# Substitutions in an antibody Fv against a bacterial abortive phage infection protein

The target was a bacterial abortive phage infection protein, modelled with this sequence: MNEEKMINEVLDKLKNGEISEYYVSKDKFLSFRSVLVKRPDFKHFRGIAQRGGDVIYRYLETPRS

The starting Fv, numbered sequentially along each chain, was: VH: QVQLVQSGAEVKKPGSSVKVSCKASGGTLSKSVISWVRQAPGQGLEWMGWITVRTGSTNYAQKFQGRVIITADESSNTAYMELNSLKSEDTAVYYCAKRVRLPLPEDGDSYVPAMGIWGQGTMVTVSS VL: DIVLTQTPLSLPVSLGDQASISCRSSQSLSSPGRISNLHWYLQKPGQSPKLLIYKVSNRASGVPDRFSGSGSGTDFTLKISRVEAEDLGVYFCSQDTVNPTITFGAGTKLELK

All structures and effects on binding described here were computed rather than measured.

## Trial 1: heavy V33I + L104F + P113N, light G33Y

Heavy V33 grazed target N16, G17 and E18, heavy L104 lay against target R58, heavy P113 covered target G17, I19 and S20, and light G33 just reached target Y23. The variant was predicted to bind better and became the working design. Heavy I33 packed against target G17 and E18, heavy F104 spanned target E21 and R58, and light Y33 rested on target Y23. Heavy N113 hydrogen-bonded to target S20 through both backbone and side chain. Fuller packing and these bonds probably outweighed losses elsewhere, including light N37's bond to target S20.

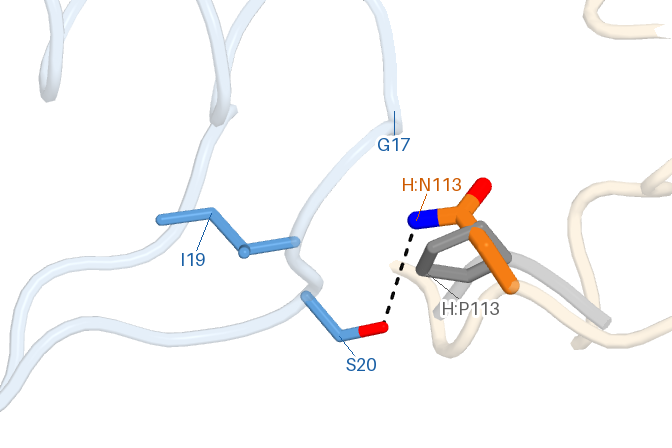
Heavy P113N beside target G17, I19 and S20, with the old side chain gray, the new one orange and the target residues blue. The close-ups each come from a single predicted structure, whose polar contacts are dashed; the text counts only contacts that most of the models share.

## Trial 2: heavy F104M + D109E, light P32L + P100V

Heavy F104 contacted target E21 and R58, and heavy D109 formed a salt bridge with target R46. Light P32 and P100 brushed target Y23 and E18, respectively. The modelled interaction got weaker, and the substitutions were dropped. Heavy E109 kept the bridge, but heavy M104 only skimmed target R58, and neither new light residue made lasting contact. Replacing a flat ring with a flexible chain was a plausible cost.

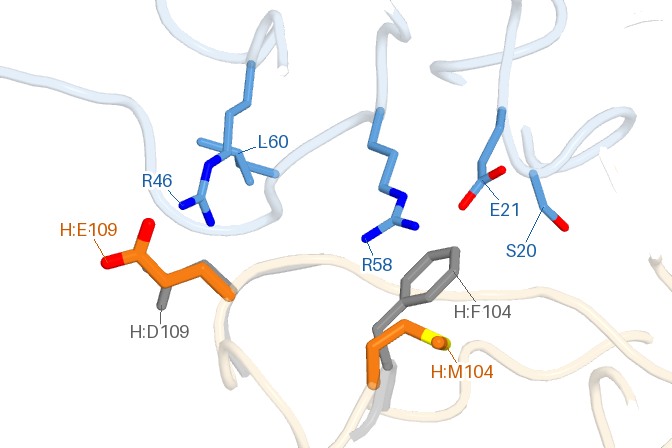
Heavy D109E and F104M with target S20, E21, R46, R58 and L60.

## Trial 3: heavy I33N, light P32L + I35R + V98Y

Heavy I33 sat against target G17 and E18, and light I35 against target E21 and I56. Light P32 and V98 had marginal contact with target Y23 and I19, respectively. Far inferior by the score, this variant was discarded. It could not be placed reliably on the target, so the cause was uncertain, although exchanging both isoleucines for polar residues may have removed useful packing.

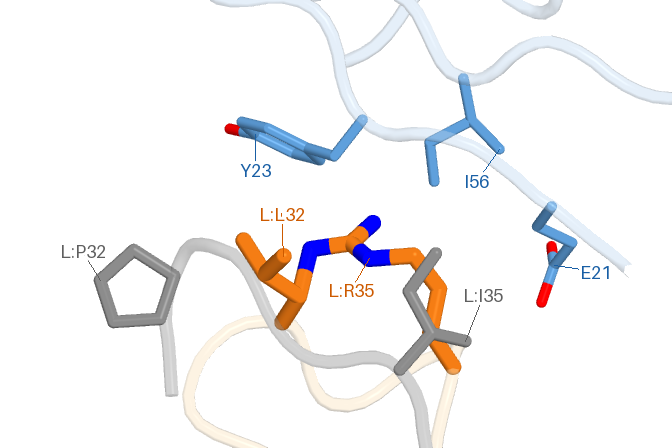
Light I35R and P32L, overlaid on the earlier design's pose, with target E21, Y23 and I56.

## Trial 4: heavy F104W + S110N + Y111R, light P100G

Heavy F104 and S110 both leaned on target R58, the former also on target E21. Heavy Y111 lightly touched target S20, Y59 and E61, as light P100 did target E18. The set was predicted to diminish binding greatly and was rejected. No dependable binding geometry emerged. Crowding by tryptophan, or a new positive charge in a loop facing target arginines, could have contributed.

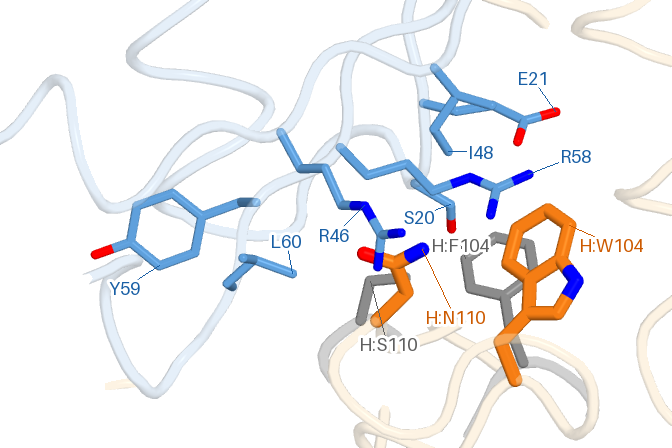
Heavy S110N and F104W with target S20, E21, R46, I48, R58, Y59 and L60.

## Trial 5: heavy D107E + Y111F + V112A

Heavy D107 formed salt bridges with target R46 and R58. Heavy Y111 and V112 both grazed target S20, and the tyrosine also reached target Y59 and E61. These chemically conservative changes were computed to be strongly unfavorable, and the working design stood. The complex was too uncertain for its contacts to explain the result.

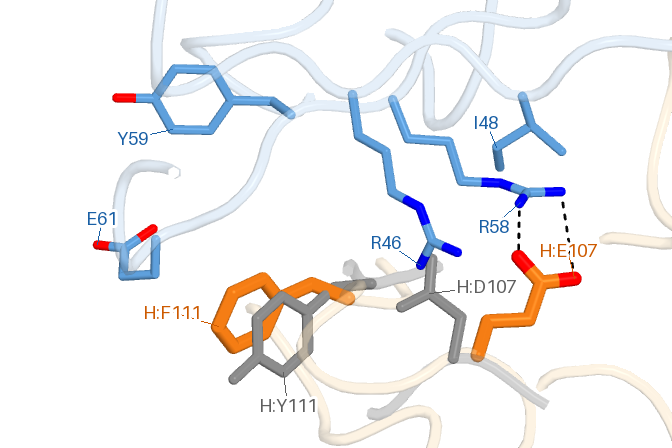
Heavy D107E and Y111F with target R46, I48, R58, Y59 and E61.

## Trial 6: heavy I33Y

Heavy I33, in CDR-H1, packed against target G17 and E18. With tyrosine there, the Fv was predicted to bind much worse, so isoleucine stayed. The variant had no trustworthy pose, but the effect belonged to this substitution alone. The space beside the target loop probably accommodated valine or isoleucine but not a large aromatic ring.

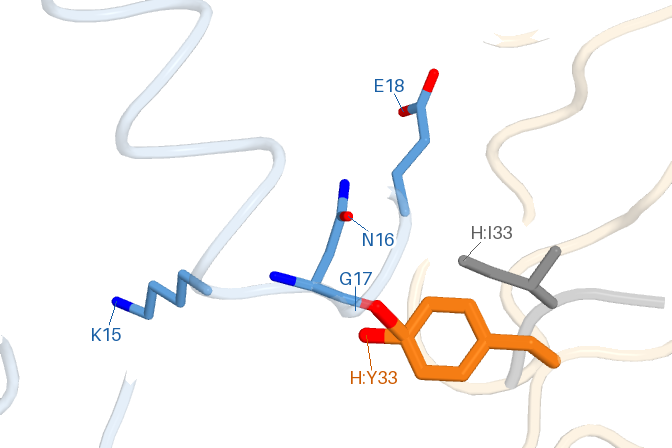
Heavy I33Y with target K15, N16, G17 and E18.

## Trial 7: heavy F104L + D107E + S110D + Y111F

Heavy F104, D107 and S110 converged on target R58, while heavy Y111 sat loosely by target S20, Y59 and E61. The combination was inferior by the score and was not kept. Heavy D110 bridged to target R46 and R58, heavy E107 still engaged both, and heavy F111 met target Y59. However, heavy L104 scarcely reached target R58, and heavy E106 lost its bridge there, so the added acid may merely have competed for the same arginines. Because heavy D107E + Y111F allowed a defined pose here, heavy V112A became a tentative suspect in trial 5.

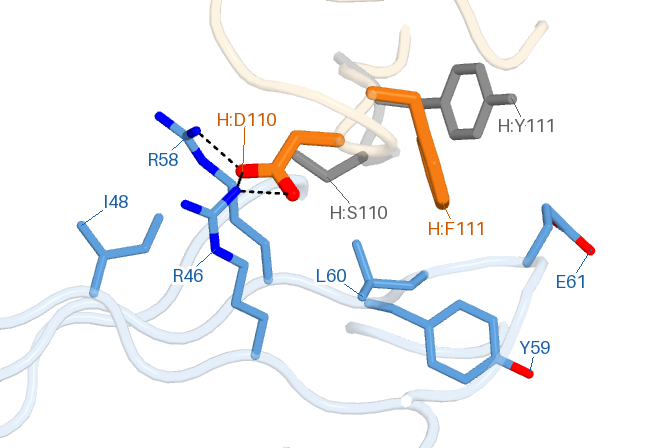
Heavy S110D and Y111F with target R46, I48, R58, Y59, L60 and E61.

## Trial 8: heavy R54S + R99I + Y111L, light Y33F

Heavy R54 hydrogen-bonded to target N16, and heavy R99 to the backbone of target G17. Heavy Y111 made only glancing contacts, whereas light Y33 lay on target Y23. Predicted binding diminished, leaving the working design unchanged. Heavy L111 gained a backbone bond to target Y59 and packing on target E61, but both arginines' bonds vanished, light F33 disengaged, and heavy R101 lost its salt bridge to target E61. The polar losses likely outweighed the gains.

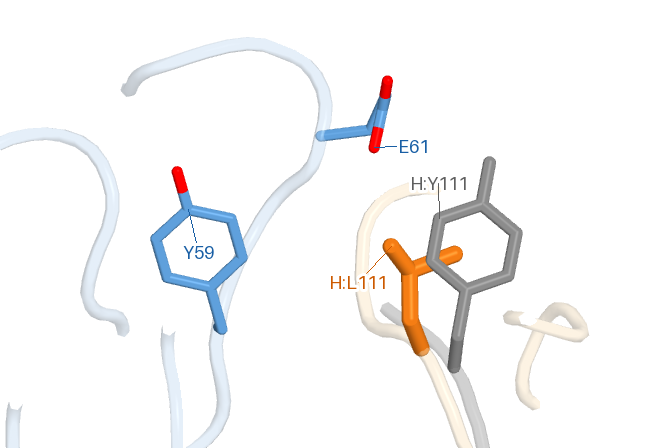
Heavy Y111L with target Y59 and E61.

## Trial 9: heavy N113S

Heavy N113 contacted target G17 and hydrogen-bonded to target S20. Serine left the modelled interaction essentially unchanged and was not adopted. Heavy S113 preserved the backbone bond to target S20 and bonded to the backbone of target G17, suggesting that either small polar residue could serve here.

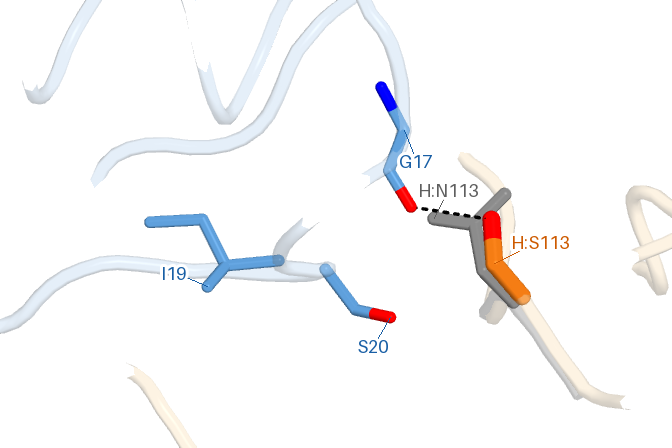
Heavy N113S with target G17, I19 and S20.

## Trial 10: heavy R54P + E106D + D109E

Heavy R54 bonded to target N16, while heavy E106 and D109 paired with target R58 and R46, respectively. Together the substitutions were predicted to boost binding, and all were carried forward. Both salt bridges survived, heavy P54 made no persistent contact, and light I35 left target I56. The contacts did not explain the gain, although a stiffer CDR-H2 or better-matched acid lengths were possibilities.

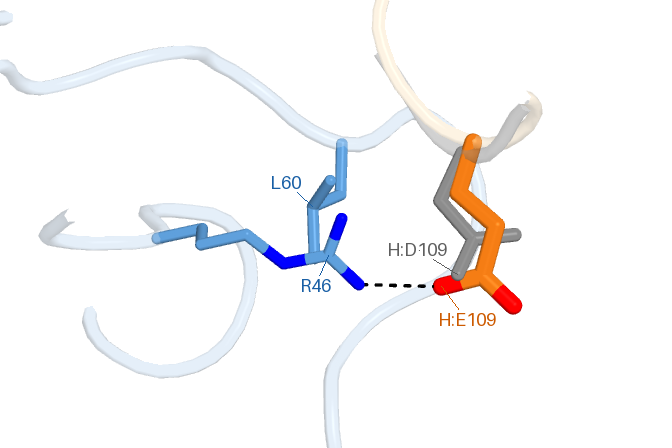
Heavy D109E with target R46 and L60.

## Trial 11: heavy P54N + F104K + D106P + Y111H

Heavy F104 lay across target E21 and R58, and heavy D106 paired with that arginine. Heavy P54 and Y111 had little or no contact. The variant was computed to be highly unfavorable and was set aside. Its position on the target was unresolved, but removing an acid and introducing lysine beside target R58 would be expected to spoil the charge match.

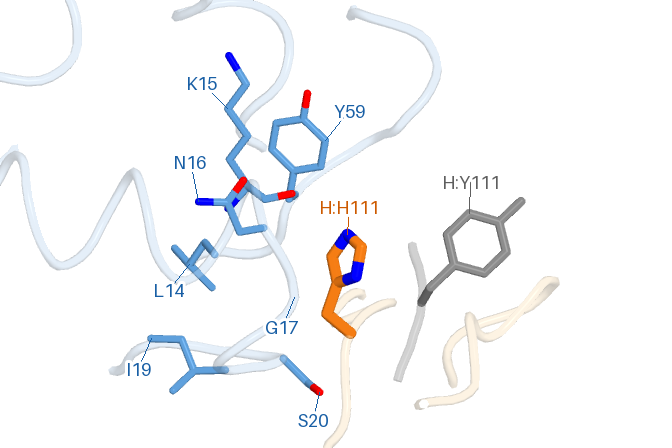
Heavy Y111H, overlaid on the earlier design's pose, with target L14, K15, N16, G17, I19, S20 and Y59.

## Trial 12: light R34S

Light R34, in CDR-L1, had no stable partner on the target. Predicted binding stayed about the same, and the working design retained arginine. Serine was equally disengaged, suggesting that neither charge nor length mattered much here.

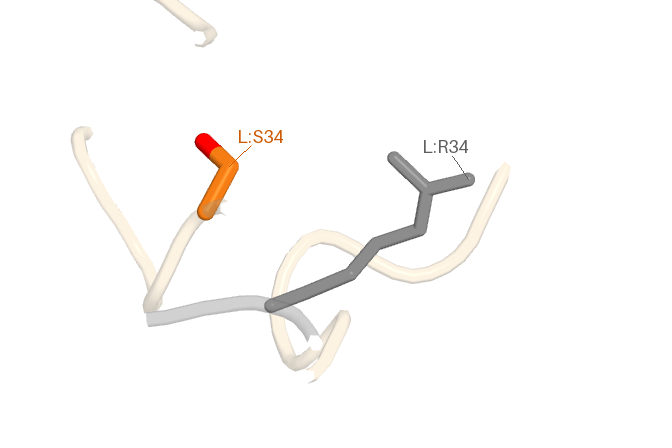
Light R34S, with no target residue near enough to be drawn.

## Trial 13: heavy S110N, light I35E + N99S

Heavy S110 rested on target R58, light I35 packed against target E21 and Y23, and light N99 brushed target K13. The modelled interaction became much weaker, and none of the changes was kept. Heavy N110 still met target R58, but light E35 hardly touched target E21. Heavy F104 also lost target E21, and heavy D107 its bridge to target R58. Repulsion between light E35 and target E21 was a likely contributor.

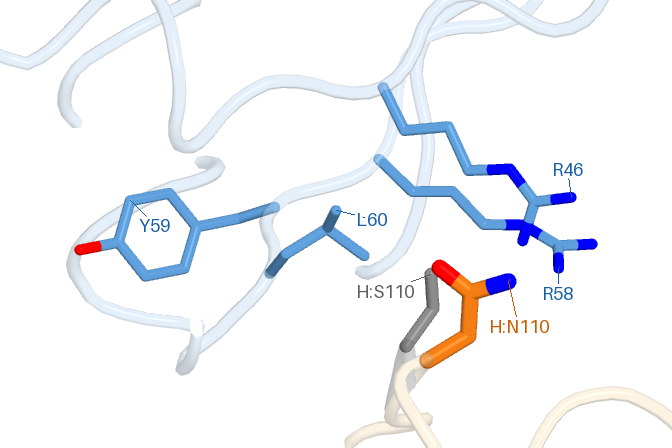
Heavy S110N with target R46, R58, Y59 and L60.

## Trial 14: heavy D106E + Y111F + N113I, light N99S

Heavy D106 bridged to target R58 and heavy N113 bonded to target S20, while heavy Y111 and light N99 touched the target only lightly. This Fv was predicted to bind worse and was dropped. Heavy F111 packed against target E61, but heavy E106 made no bridge, heavy I113 bonded to target S20 only through its backbone, and heavy R99 lost its bond to target G17. Nonpolar packing apparently failed to replace those polar interactions.

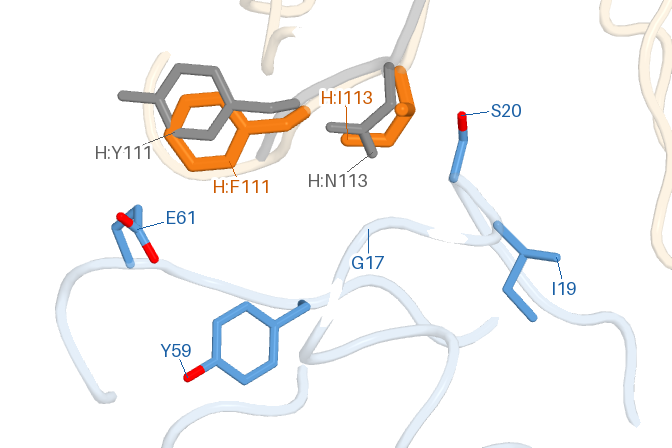
Heavy N113I and Y111F with target G17, I19, S20, Y59 and E61.

## Trial 15: heavy Y111G

Heavy Y111, in CDR-H3, skimmed target S20, Y59 and E61. Glycine was superior by the score and entered the working design. It only grazed target S20, but heavy N113 gained a bond to the backbone of target I19, and light Y33 replaced light P32 against target Y23. The ring seemed dispensable, and glycine's backbone freedom may have let neighboring residues settle more favorably.

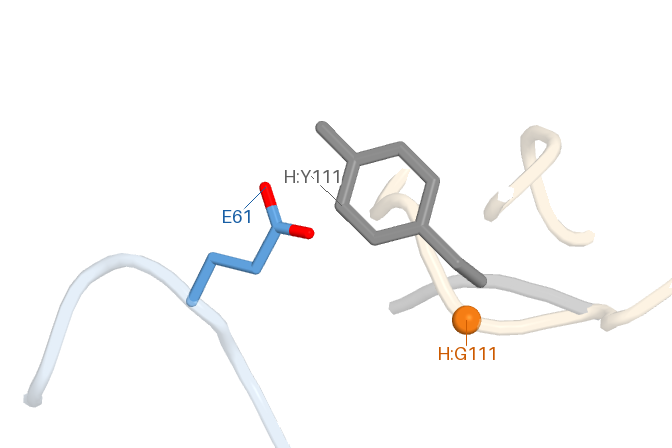
Heavy Y111G with target E61.

## Trial 16: heavy R101F + D106G + E109V, light Y33R

Heavy R101 bonded to the backbone of target L14 and K15 and formed a salt bridge with target E61. Heavy D106 paired with target R58, heavy E109 lay on target L60, and light Y33 on target Y23. Predicted binding fell sharply, so the working design was retained. No reliable arrangement was found, plausibly because the new heavy side chains could supply neither salt bridges nor hydrogen bonds.

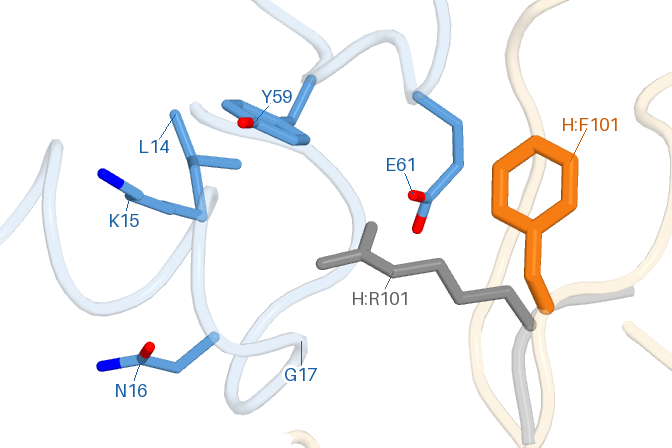
Heavy R101F with target L14, K15, N16, G17, Y59 and E61.

## Trial 17: heavy T52V + G108P + A114V, light R34S

Heavy T52 packed against target N16 and E18 and hydrogen-bonded to the latter; the other three residues had no sustained contact. The set was computed to be favorable and was adopted. Heavy V52 kept the packing without the bond, the other new residues remained disengaged, and light Y33 lost its packing on target Y23. These contacts offered no explanation, though proline and valine may have helped shape CDR-H3. Light R34S, neutral alone earlier, probably contributed little.

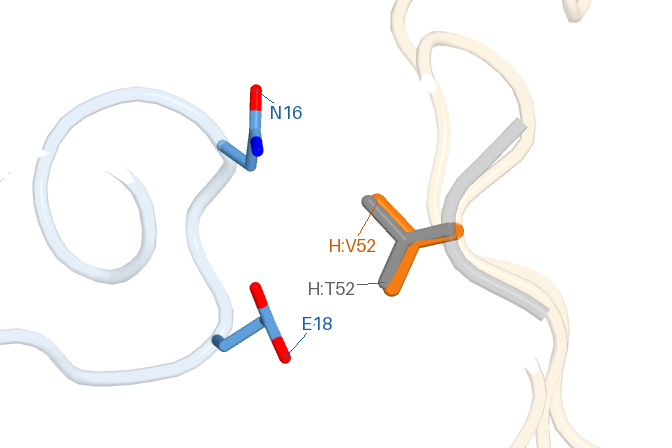
Heavy T52V with target N16 and E18.

## The resulting design and the target's preferences

The best design came from trial 17 and was predicted to bind far better than the start, with a confidently modelled interface. It carried heavy V33I + T52V + R54P + L104F + E106D + G108P + D109E + Y111G + P113N + A114V and light G33Y + R34S.

Its sequence was: VH: QVQLVQSGAEVKKPGSSVKVSCKASGGTLSKSIISWVRQAPGQGLEWMGWIVVPTGSTNYAQKFQGRVIITADESSNTAYMELNSLKSEDTAVYYCAKRVRLPFPDDPESGVNVMGIWGQGTMVTVSS VL: DIVLTQTPLSLPVSLGDQASISCRSSQSLSSPYSISNLHWYLQKPGQSPKLLIYKVSNRASGVPDRFSGSGSGTDFTLKISRVEAEDLGVYFCSQDTVNPTITFGAGTKLELK

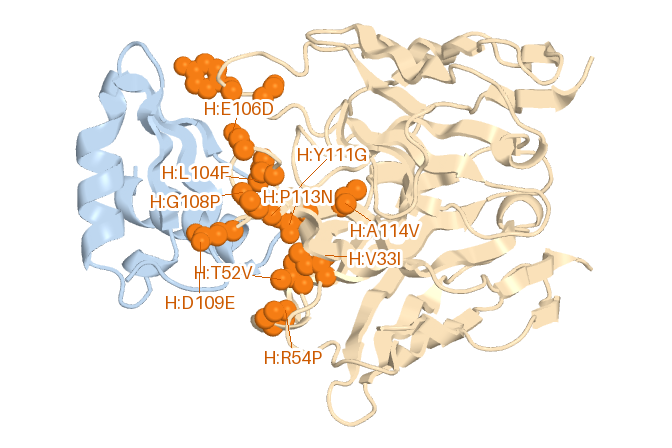
The final complex, with the target pale blue, the binder pale orange and side chains that differ from the start as orange spheres.

The predictions favored an interface carried mainly by CDR-H3. Acids at heavy 106, 107 and 109 met target R58 and R46, with phenylalanine at heavy 104 and a small serine at heavy 110 also packed against target R58. Arginines at heavy 99 and 101 bonded to the target backbone between L14 and E18, and heavy R101 paired with target E61. A small polar residue suited heavy 113, beside target S20, and glycine was preferred to tyrosine at heavy 111. Around this loop, heavy I33, W50 and V52 gave target N16 to E18 a nonpolar surface, while light I35 and K55 offered target E21 packing and a positive charge.

The clearest thing to avoid was tyrosine at heavy 33. Less certainly, because they were tested only in combinations, the predictions disfavored replacing heavy F104, placing either charge at light 35, and stripping CDR-H3 of its charged contacts.